# Editing a nanobody against PhoB

The target was the phosphate regulon transcriptional regulatory protein PhoB from *Anaeromyxobacter*.

Target sequence: MGASGSRAGLRIVVIDDDADLRELLVEVLRRMGHAVIGLPAQAGVFQLADLPPADVWVVDHRLPGRLGGEVIRAVHDAPSRHHPVLVGMSGDEHAEEAFRRAGADVFLRKPFEPARLVAAIEAALARRRAAS

Starting nanobody, numbered sequentially along the chain: EVQLVESGGGLVQPGGSLRLSCAASGFTFSSYVMGWFRQAPGQEREFVAWISRSGRYTYYSDSAKGRFTISRDNAKNTVYLQMNSLKPEDTGVYFCAKPDYNPGSFRPGWSWGQGTQVTVSS

Predicted starting complex, target first:
Amino acid sequence: MGASGSRAGLRIVVIDDDADLRELLVEVLRRMGHAVIGLPAQAGVFQLADLPPADVWVVDHRLPGRLGGEVIRAVHDAPSRHHPVLVGMSGDEHAEEAFRRAGADVFLRKPFEPARLVAAIEAALARRRAAS
Amino acid sequence: EVQLVESGGGLVQPGGSLRLSCAASGFTFSSYVMGWFRQAPGQEREFVAWISRSGRYTYYSDSAKGRFTISRDNAKNTVYLQMNSLKPEDTGVYFCAKPDYNPGSFRPGWSWGQGTQVTVSS
């Protein structure tokens, strides 16, 4: 079992067709102690029931066969004891509103330094703890 | 068989520079994130830097940011670490690292080289 321990780490799913960015983000987040899965955004593969539960979702806007906001909305609306942190990312400035309407907590405009994603996740988690 | 061979270490004065190289073989180098770690005597290996497959994206530890630059040349199967403004705290053995990919696994393993010694002293 890879993920365990209080404060040790979170379960994070990163969905992006850009393997260059996706796989770096996975390694960065794993180095921080998180249990991370990176998924290419294959059309027809994203059924909510097939995705593992996670504490954080990082989702690119343009995915084969659907938009990232649709994935964010599906996760946002799913019944859950814990509301995951939902992060949208895109090179398309027009995607920010779509992600916000879908329920994303954070939007990151590509290109961005991977450290900025780390900081955004930490800030969003801190806000969730303060609101609880 | 995966092989990672580090070179370029040596003795340097504080404020000096070194460029480390890691020659890789036995795998499709351009398909992997690559990284550098280091180990001071009596310490655990600590993260220094990651670089994406294409080299477009990088990520640094706090101690390396602003002083070190990771780069790669996929045609030569080589990853580099340019170290500037070196401090005695940078002394240690520097290791090249390759993640062992399993996309469905939350915790993959690592492959390491033998390391190259960097010593920063006056």
């Amino acid at each position: 079992m890879g993920a365990s321990g209080s404060r040790a780490g979170l379960r994070i799913v990163v969905i992006d067709d850009d393997a260059d960015l996706r796989e770096l983000l996975v390694e960065v987040l794993r180095r921080m102690g998180h249990a991370v899965i990176g998924l290419p955004a294959q059309a027809g593969v994203f059924q909510l029931a097939d995705l593992p539960p996670a504490d954080v979702w990082v989702v690119d806007h343009r995915l084969p066969g659907r938009l990232g906001g649709e994935v964010i909305r599906a996760v946002h609306d799913a019944p859950s004891r814990h509301h995951p942190v939902l992060v949208g990312m895109s090179g398309d400035e027009h995607a920010e509103e779509a992600f916000r309407r879908a329920g994303a907590d954070v939007f990151l405009r590509k290109p961005f330094e991977p450290a900025r994603l780390v900081a955004a996740i930490e800030a969003a988690l801190a806000r969730r703890r303060a609101a609880s | 068989e995966v092989q990672l061979v580090e070179s370029g270490g040596g003795l340097v004065q504080p404020g000096g520079s070194l460029r480390l190289s890691c020659a890789a073989s036995g795998f499709t180098f351009s398909s992997y994130v690559m990284g550098w770690f280091r180990q001071a005597p009596g310490q655990e290996r600590e993260f220094v830097a990651w670089i994406s497959r294409s080299g477009r994206y990088t990520y640094y530890s706090d101690s390396a940011k602003g002083r070190f630059t990771i780069s790669r040349d996929n045609a030569k199967n080589t990853v580099y670490l340019q170290m500037n403004s070196l401090k005695p705290e940078d002394t240690g053995v520097y290791f090249c690292a390759k993640p062992d990919y399993n996309p469905g696994s939350f915790r993959p393993g690592w492959s390491w080289g033998q390391g190259t010694q960097v010593t920063v002293s006056s």

All structures and binding effects described here were computed, not measured.

## Step 1: V33L + F106W

The binder's V33, in CDR1, rested against target E23, L24 and E27 on a helix, while its F106, in CDR3, lay on target strand residues R11, A35, V36 and I37. The modelled interface improved, and this variant became the incumbent. L33 kept target L24 and E27; W106 lost target R11 but added a backbone hydrogen bond to target R30. Larger hydrophobic side chains may have fitted better, though neither edit was tested alone.

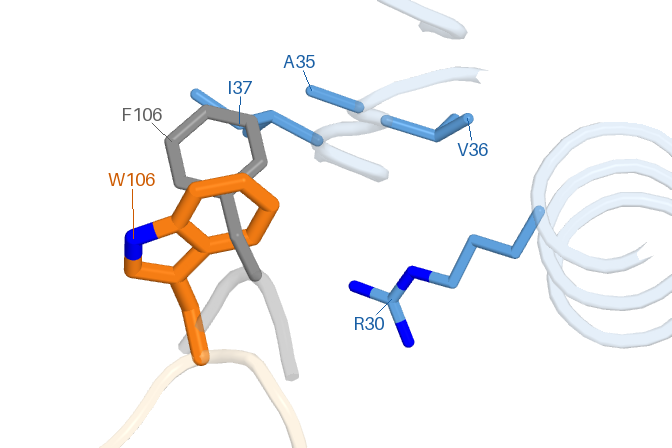
F106W beside target R30, A35, V36 and I37, with the old binder laid onto the new pose (old side chain gray, new orange, target blue). These views use one predicted model apiece and draw its polar contacts as dashes; the description keeps to bonds found in a majority of the models.

## Step 2: S54N + R56N

In CDR2, S54 hydrogen-bonded to target D20 through both backbone and side chain, and R56 formed salt bridges with target D18 and D20. The pair was predicted to diminish binding sharply and was dropped. No reliable pose emerged, so disruption around target D20 was only a plausible explanation.

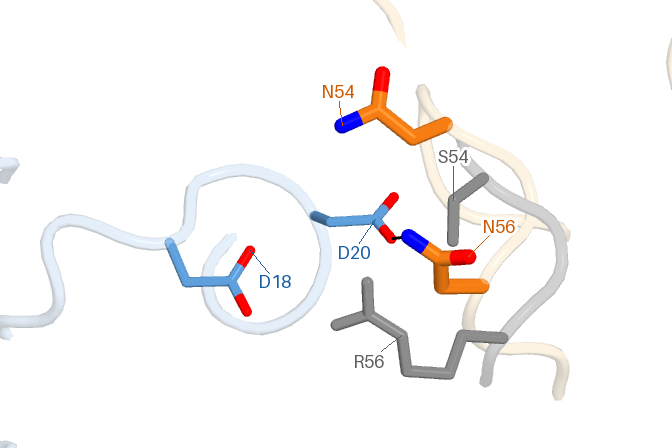
S54N + R56N near target D18 and D20.

## Step 3: S52H + R107W

S52 in CDR2 also hydrogen-bonded to target D20, whereas R107 in CDR3 only grazed target A35. The modelled interface deteriorated, and the incumbent stayed. The variant could not be placed with confidence; histidine may have been too bulky for the serine's site.

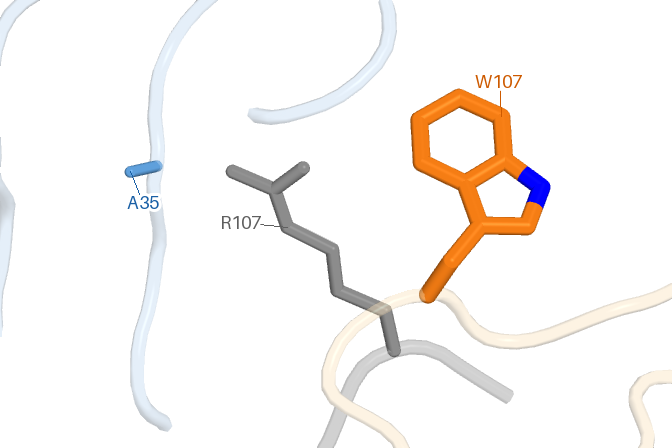
R107W near target A35, with the variant laid onto the incumbent's pose.

## Step 4: L33S + R56G

L33 touched target L24 and E27, and R56 paired with target D18 and D20. Predicted binding was essentially unchanged, so the edits were not kept. Both new residues made only glancing contact, while binder F37 and Y59 picked up target R31. Either the old contacts were dispensable or gains elsewhere offset their loss.

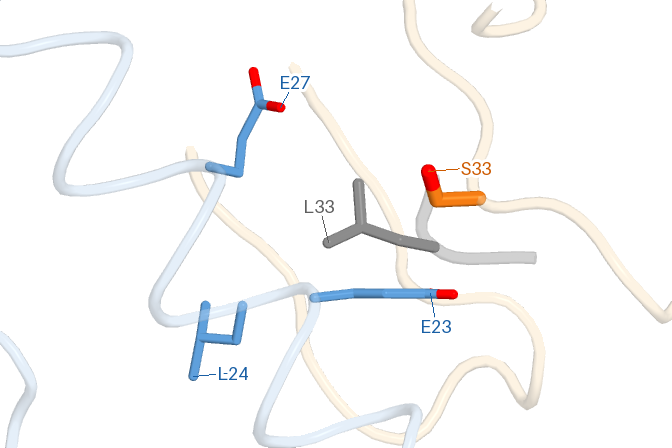
L33S beside target E23, L24 and E27.

## Step 5: W110Y

W110 in CDR3 leaned on target E27. This single edit was predicted to boost binding greatly and was carried forward. Y110 hydrogen-bonded to that glutamate, and W106 gained a backbone-to-backbone bond with target V36. A hydroxyl donor probably suited the carboxylate better than simple contact with tryptophan's ring.

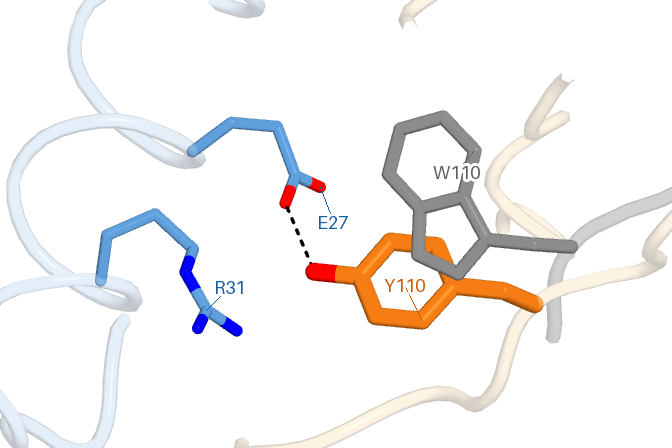
W110Y beside target E27 and R31.

## Step 6: G55Y + Y59F

In CDR2, G55 skimmed target D20, and Y59 sat against target V28 and P114. The modelled interface deteriorated severely, and both edits were discarded. The new residues kept the same partners, although W106 lost its backbone bond to target R30. The contacts did not readily explain so large a drop.

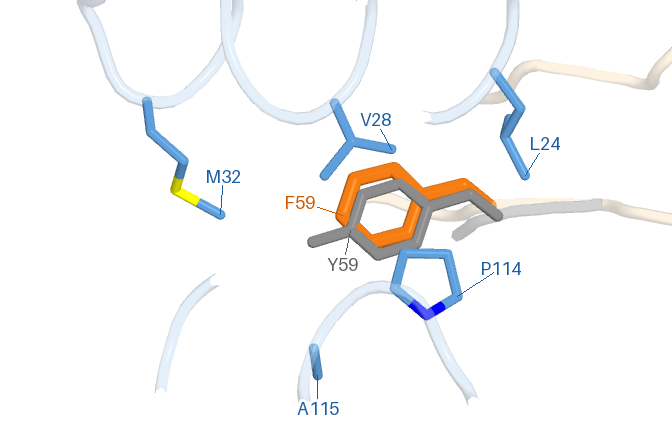
Y59F among target L24, V28, M32, P114 and A115.

## Step 7: S52R + P108I

S52 hydrogen-bonded to target D20, and P108 in CDR3 rested on target R30. Together the edits were predicted to diminish binding greatly, leaving the incumbent in place. There was no trustworthy pose to inspect. Crowding at binder position 52 would agree with step 3, but losing proline could also have loosened CDR3.

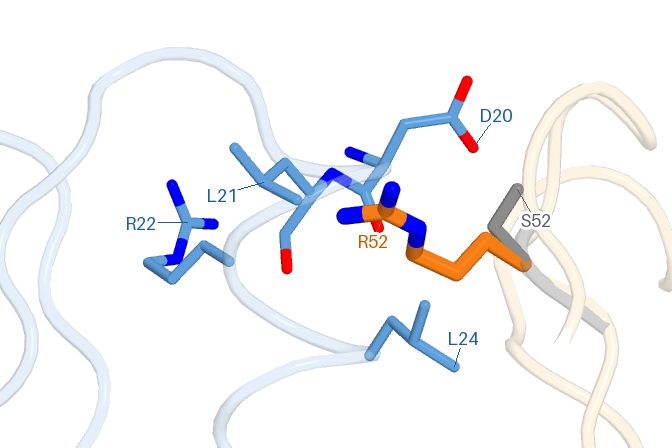
S52R near target D20, L21, R22 and L24, with the variant laid onto the incumbent's pose.

## Step 8: Y110D

Y110 supplied a hydrogen bond to target E27. With aspartate there, the modelled interface deteriorated sharply, so tyrosine stayed. D110 put a negative charge close to the glutamate, and W106 lost its backbone bonds to target R30 and V36. Repulsion in place of a hydrogen bond was the likely cause.

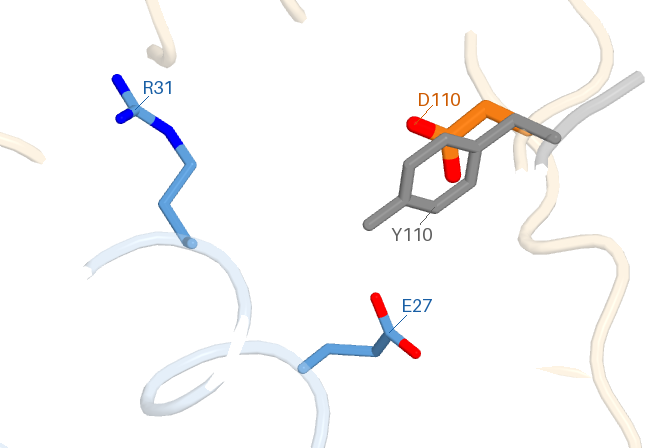
Y110D beside target E27 and R31.

## Step 9: Y57W + W106F

Y57 in CDR2 covered target D20, L21 and L24, while W106 spanned target R11, I12, A35, V36, I37 and P52. The combination was predicted to diminish binding and was set aside. W57 additionally reached target P111, but F106 lost target I12 and both backbone bonds. The smaller ring may have anchored CDR3 less well, though W57 could have shared the blame.

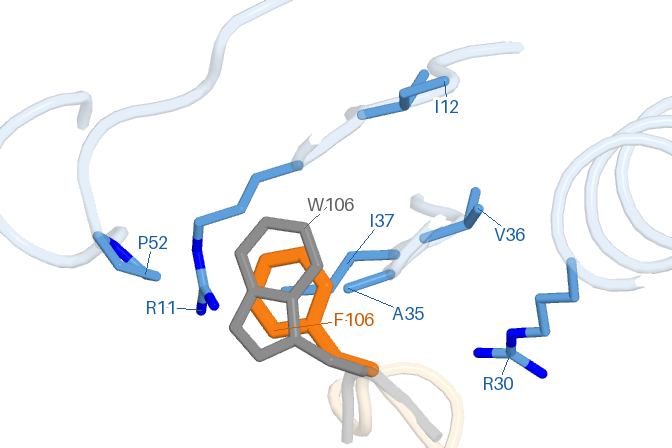
W106F among target R11, I12, R30, A35, V36, I37 and P52.

## Step 10: Y57K

Y57, lying across target D20, L21 and L24, was now edited alone. The modelled interface deteriorated, and the incumbent held. K57 kept the first two partners but lost target L24 and formed no salt bridge. An aromatic ring apparently served this leucine-rich patch better than a flexible, charged chain.

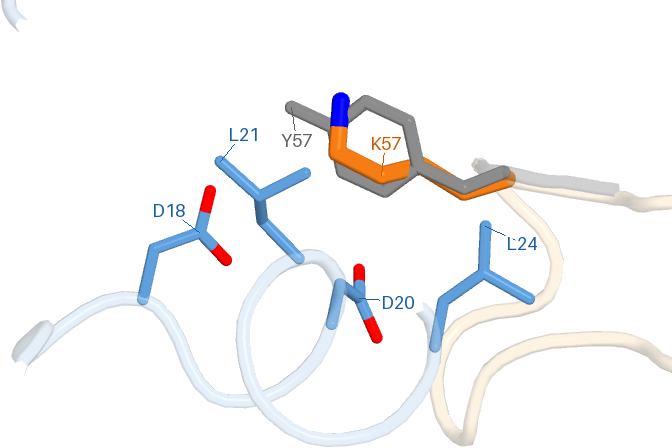
Y57K near target D18, D20, L21 and L24.

## Step 11: R107N + G109T

In CDR3, R107 brushed target G33, H34 and A35, and G109 had no steady partner. These edits were predicted to boost binding, and both entered the incumbent. Neither new residue consistently touched the target, but Y110 settled against target E27 while W50 lost target L24. Direct contacts did not explain the gain; a change in loop shape or flexibility might have.

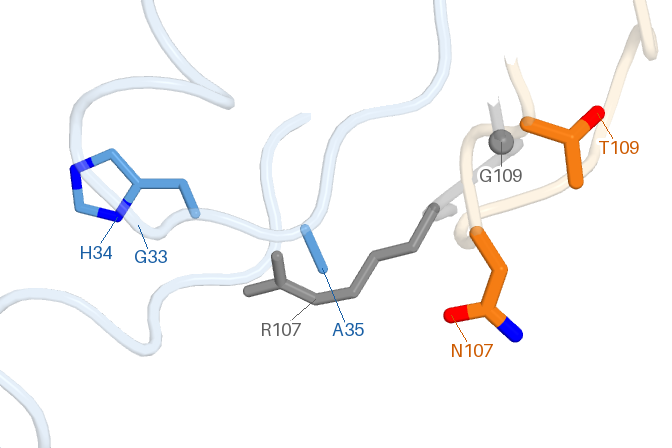
R107N + G109T near target G33, H34 and A35.

## Step 12: W50L + P103V

W50 in CDR2 lay against target E27, while P103 in CDR3 made no lasting contact. The modelled interface deteriorated, and neither edit was retained. L50 touched target L24, E27 and V28, and V103 remained unengaged. Extra partners were therefore no guarantee of improvement; tryptophan's bulk or proline's rigidity may have mattered more.

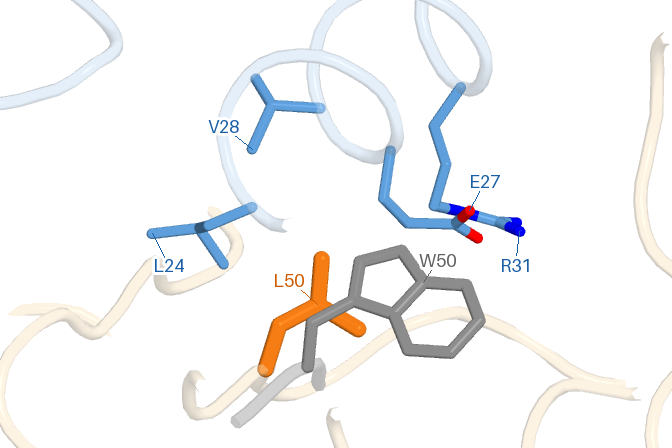
W50L beside target L24, E27, V28 and R31.

## Step 13: S54R + P103F

S54 held target D20 with two hydrogen bonds, and P103 had no regular partner. The edits were predicted to diminish binding steeply and were dropped. R54 kept the backbone bond and gained a salt bridge to target D18, while F103 grazed target G38. The added charge pair may have been a poor substitute for serine's hydroxyl bond.

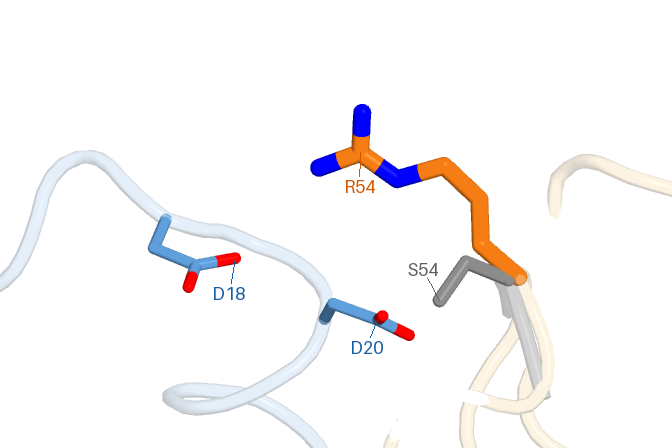
S54R beside target D18 and D20.

## Step 14: S54Y + W106T

S54 bonded to target D20, and W106 covered the target's strand patch and P52. The modelled interface deteriorated greatly, so the incumbent stood. Y54 lay against target D20 with only the backbone bond, and T106 touched just target A35. Either the missing hydroxyl bond or the lost aromatic surface could have been responsible.

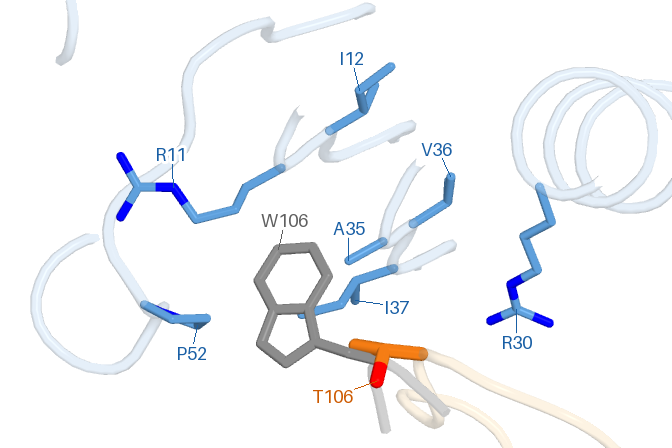
W106T among target R11, I12, R30, A35, V36, I37 and P52.

## Step 15: W50F + Y59N

W50 contacted target E27, and Y59 contacted target V28 and P114. Predicted binding diminished sharply, and the variant was discarded. F50 added target R31, but N59 lost target P114; binder F37 and Y110 also lost packing contacts. Shrinking both side chains possibly left the target helix less well supported.

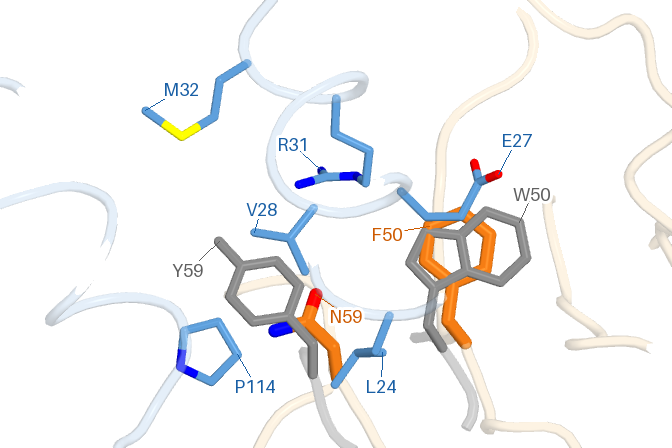
W50F + Y59N among target L24, E27, V28, R31, M32 and P114.

## Step 16: Y57T

Y57 rested on target D20, L21 and L24. Threonine was predicted to diminish binding and was not adopted. T57 touched target L24 and P114 but no longer target D20 or L21. As with lysine, the replacement seemed unable to cover the whole patch.

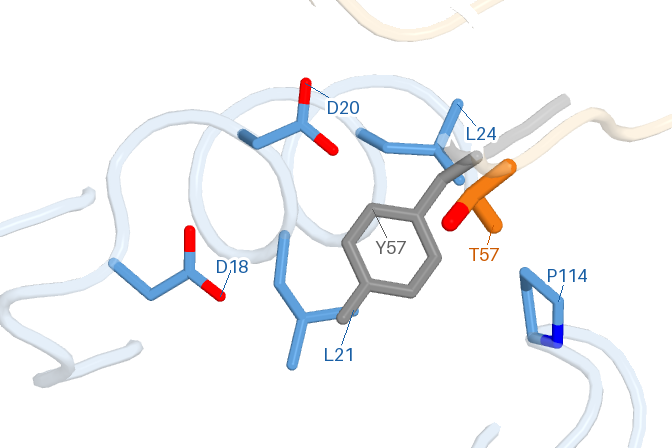
Y57T near target D18, D20, L21, L24 and P114.

## Step 17: L33R + Y57A

L33 met target E23, L24 and E27, and Y57 met target D20, L21 and L24. The modelled interface deteriorated severely, and the incumbent remained. No dependable pose was found. Removing the ring probably hurt, as in steps 10 and 16, and arginine may have fitted poorly despite the nearby glutamates.

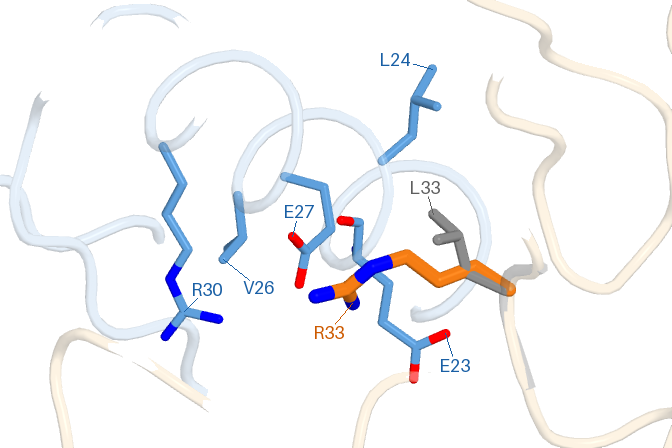
L33R near target E23, L24, V26, E27 and R30, with the variant laid onto the incumbent's pose.

## The final design

The best design came from step 11 and carried V33L + F106W + R107N + G109T + W110Y. Its interface was modelled with confidence and was greatly improved over the start.

Final sequence: EVQLVESGGGLVQPGGSLRLSCAASGFTFSSYLMGWFRQAPGQEREFVAWISRSGRYTYYSDSAKGRFTISRDNAKNTVYLQMNSLKPEDTGVYFCAKPDYNPGSWNPTYSWGQGTQVTVSS

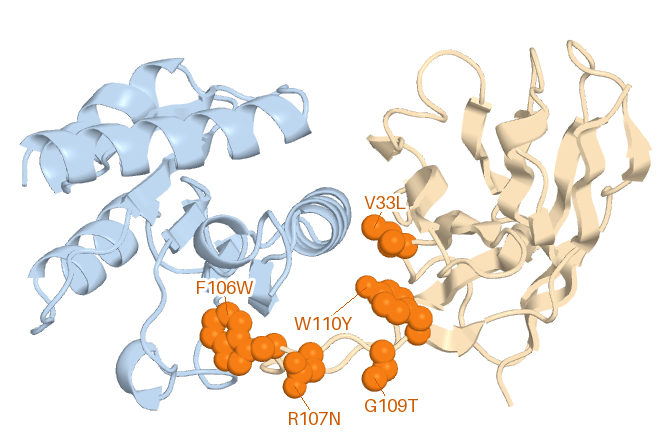
The final complex, with the target pale blue, the binder pale orange and side chains that differ from the start as orange spheres.

## What this target wants from a binder

The predictions favored neutral hydrogen-bond donors facing the target's acidic residues. The clearest case was binder Y110, which in the final model bonded to target E27 and R31. Small hydroxyl side chains at binder S52 and S54 appeared to suit target D20, although neither was edited alone. Between them, the unedited R53 formed a salt bridge with target E23.

They also favored broad aromatic surfaces: binder Y57 over target L21 and L24 and, on evidence from paired edits, W106 over the strands, with W50 and Y59 along the helix. Framework F37 and F47 touched target R31 but were never varied. Binder L33 and R56 seemed more negotiable, while N107 and T109 together helped without steady contact.

The predictions argued against a negative charge at binder position 110, loss of the ring at 57 and, less certainly, larger residues at 52 or 54 and smaller ones at 50, 59 or 106. No variant that introduced a positive charge near the acidic patch improved the modelled interface, suggesting that fit mattered more there than added charge.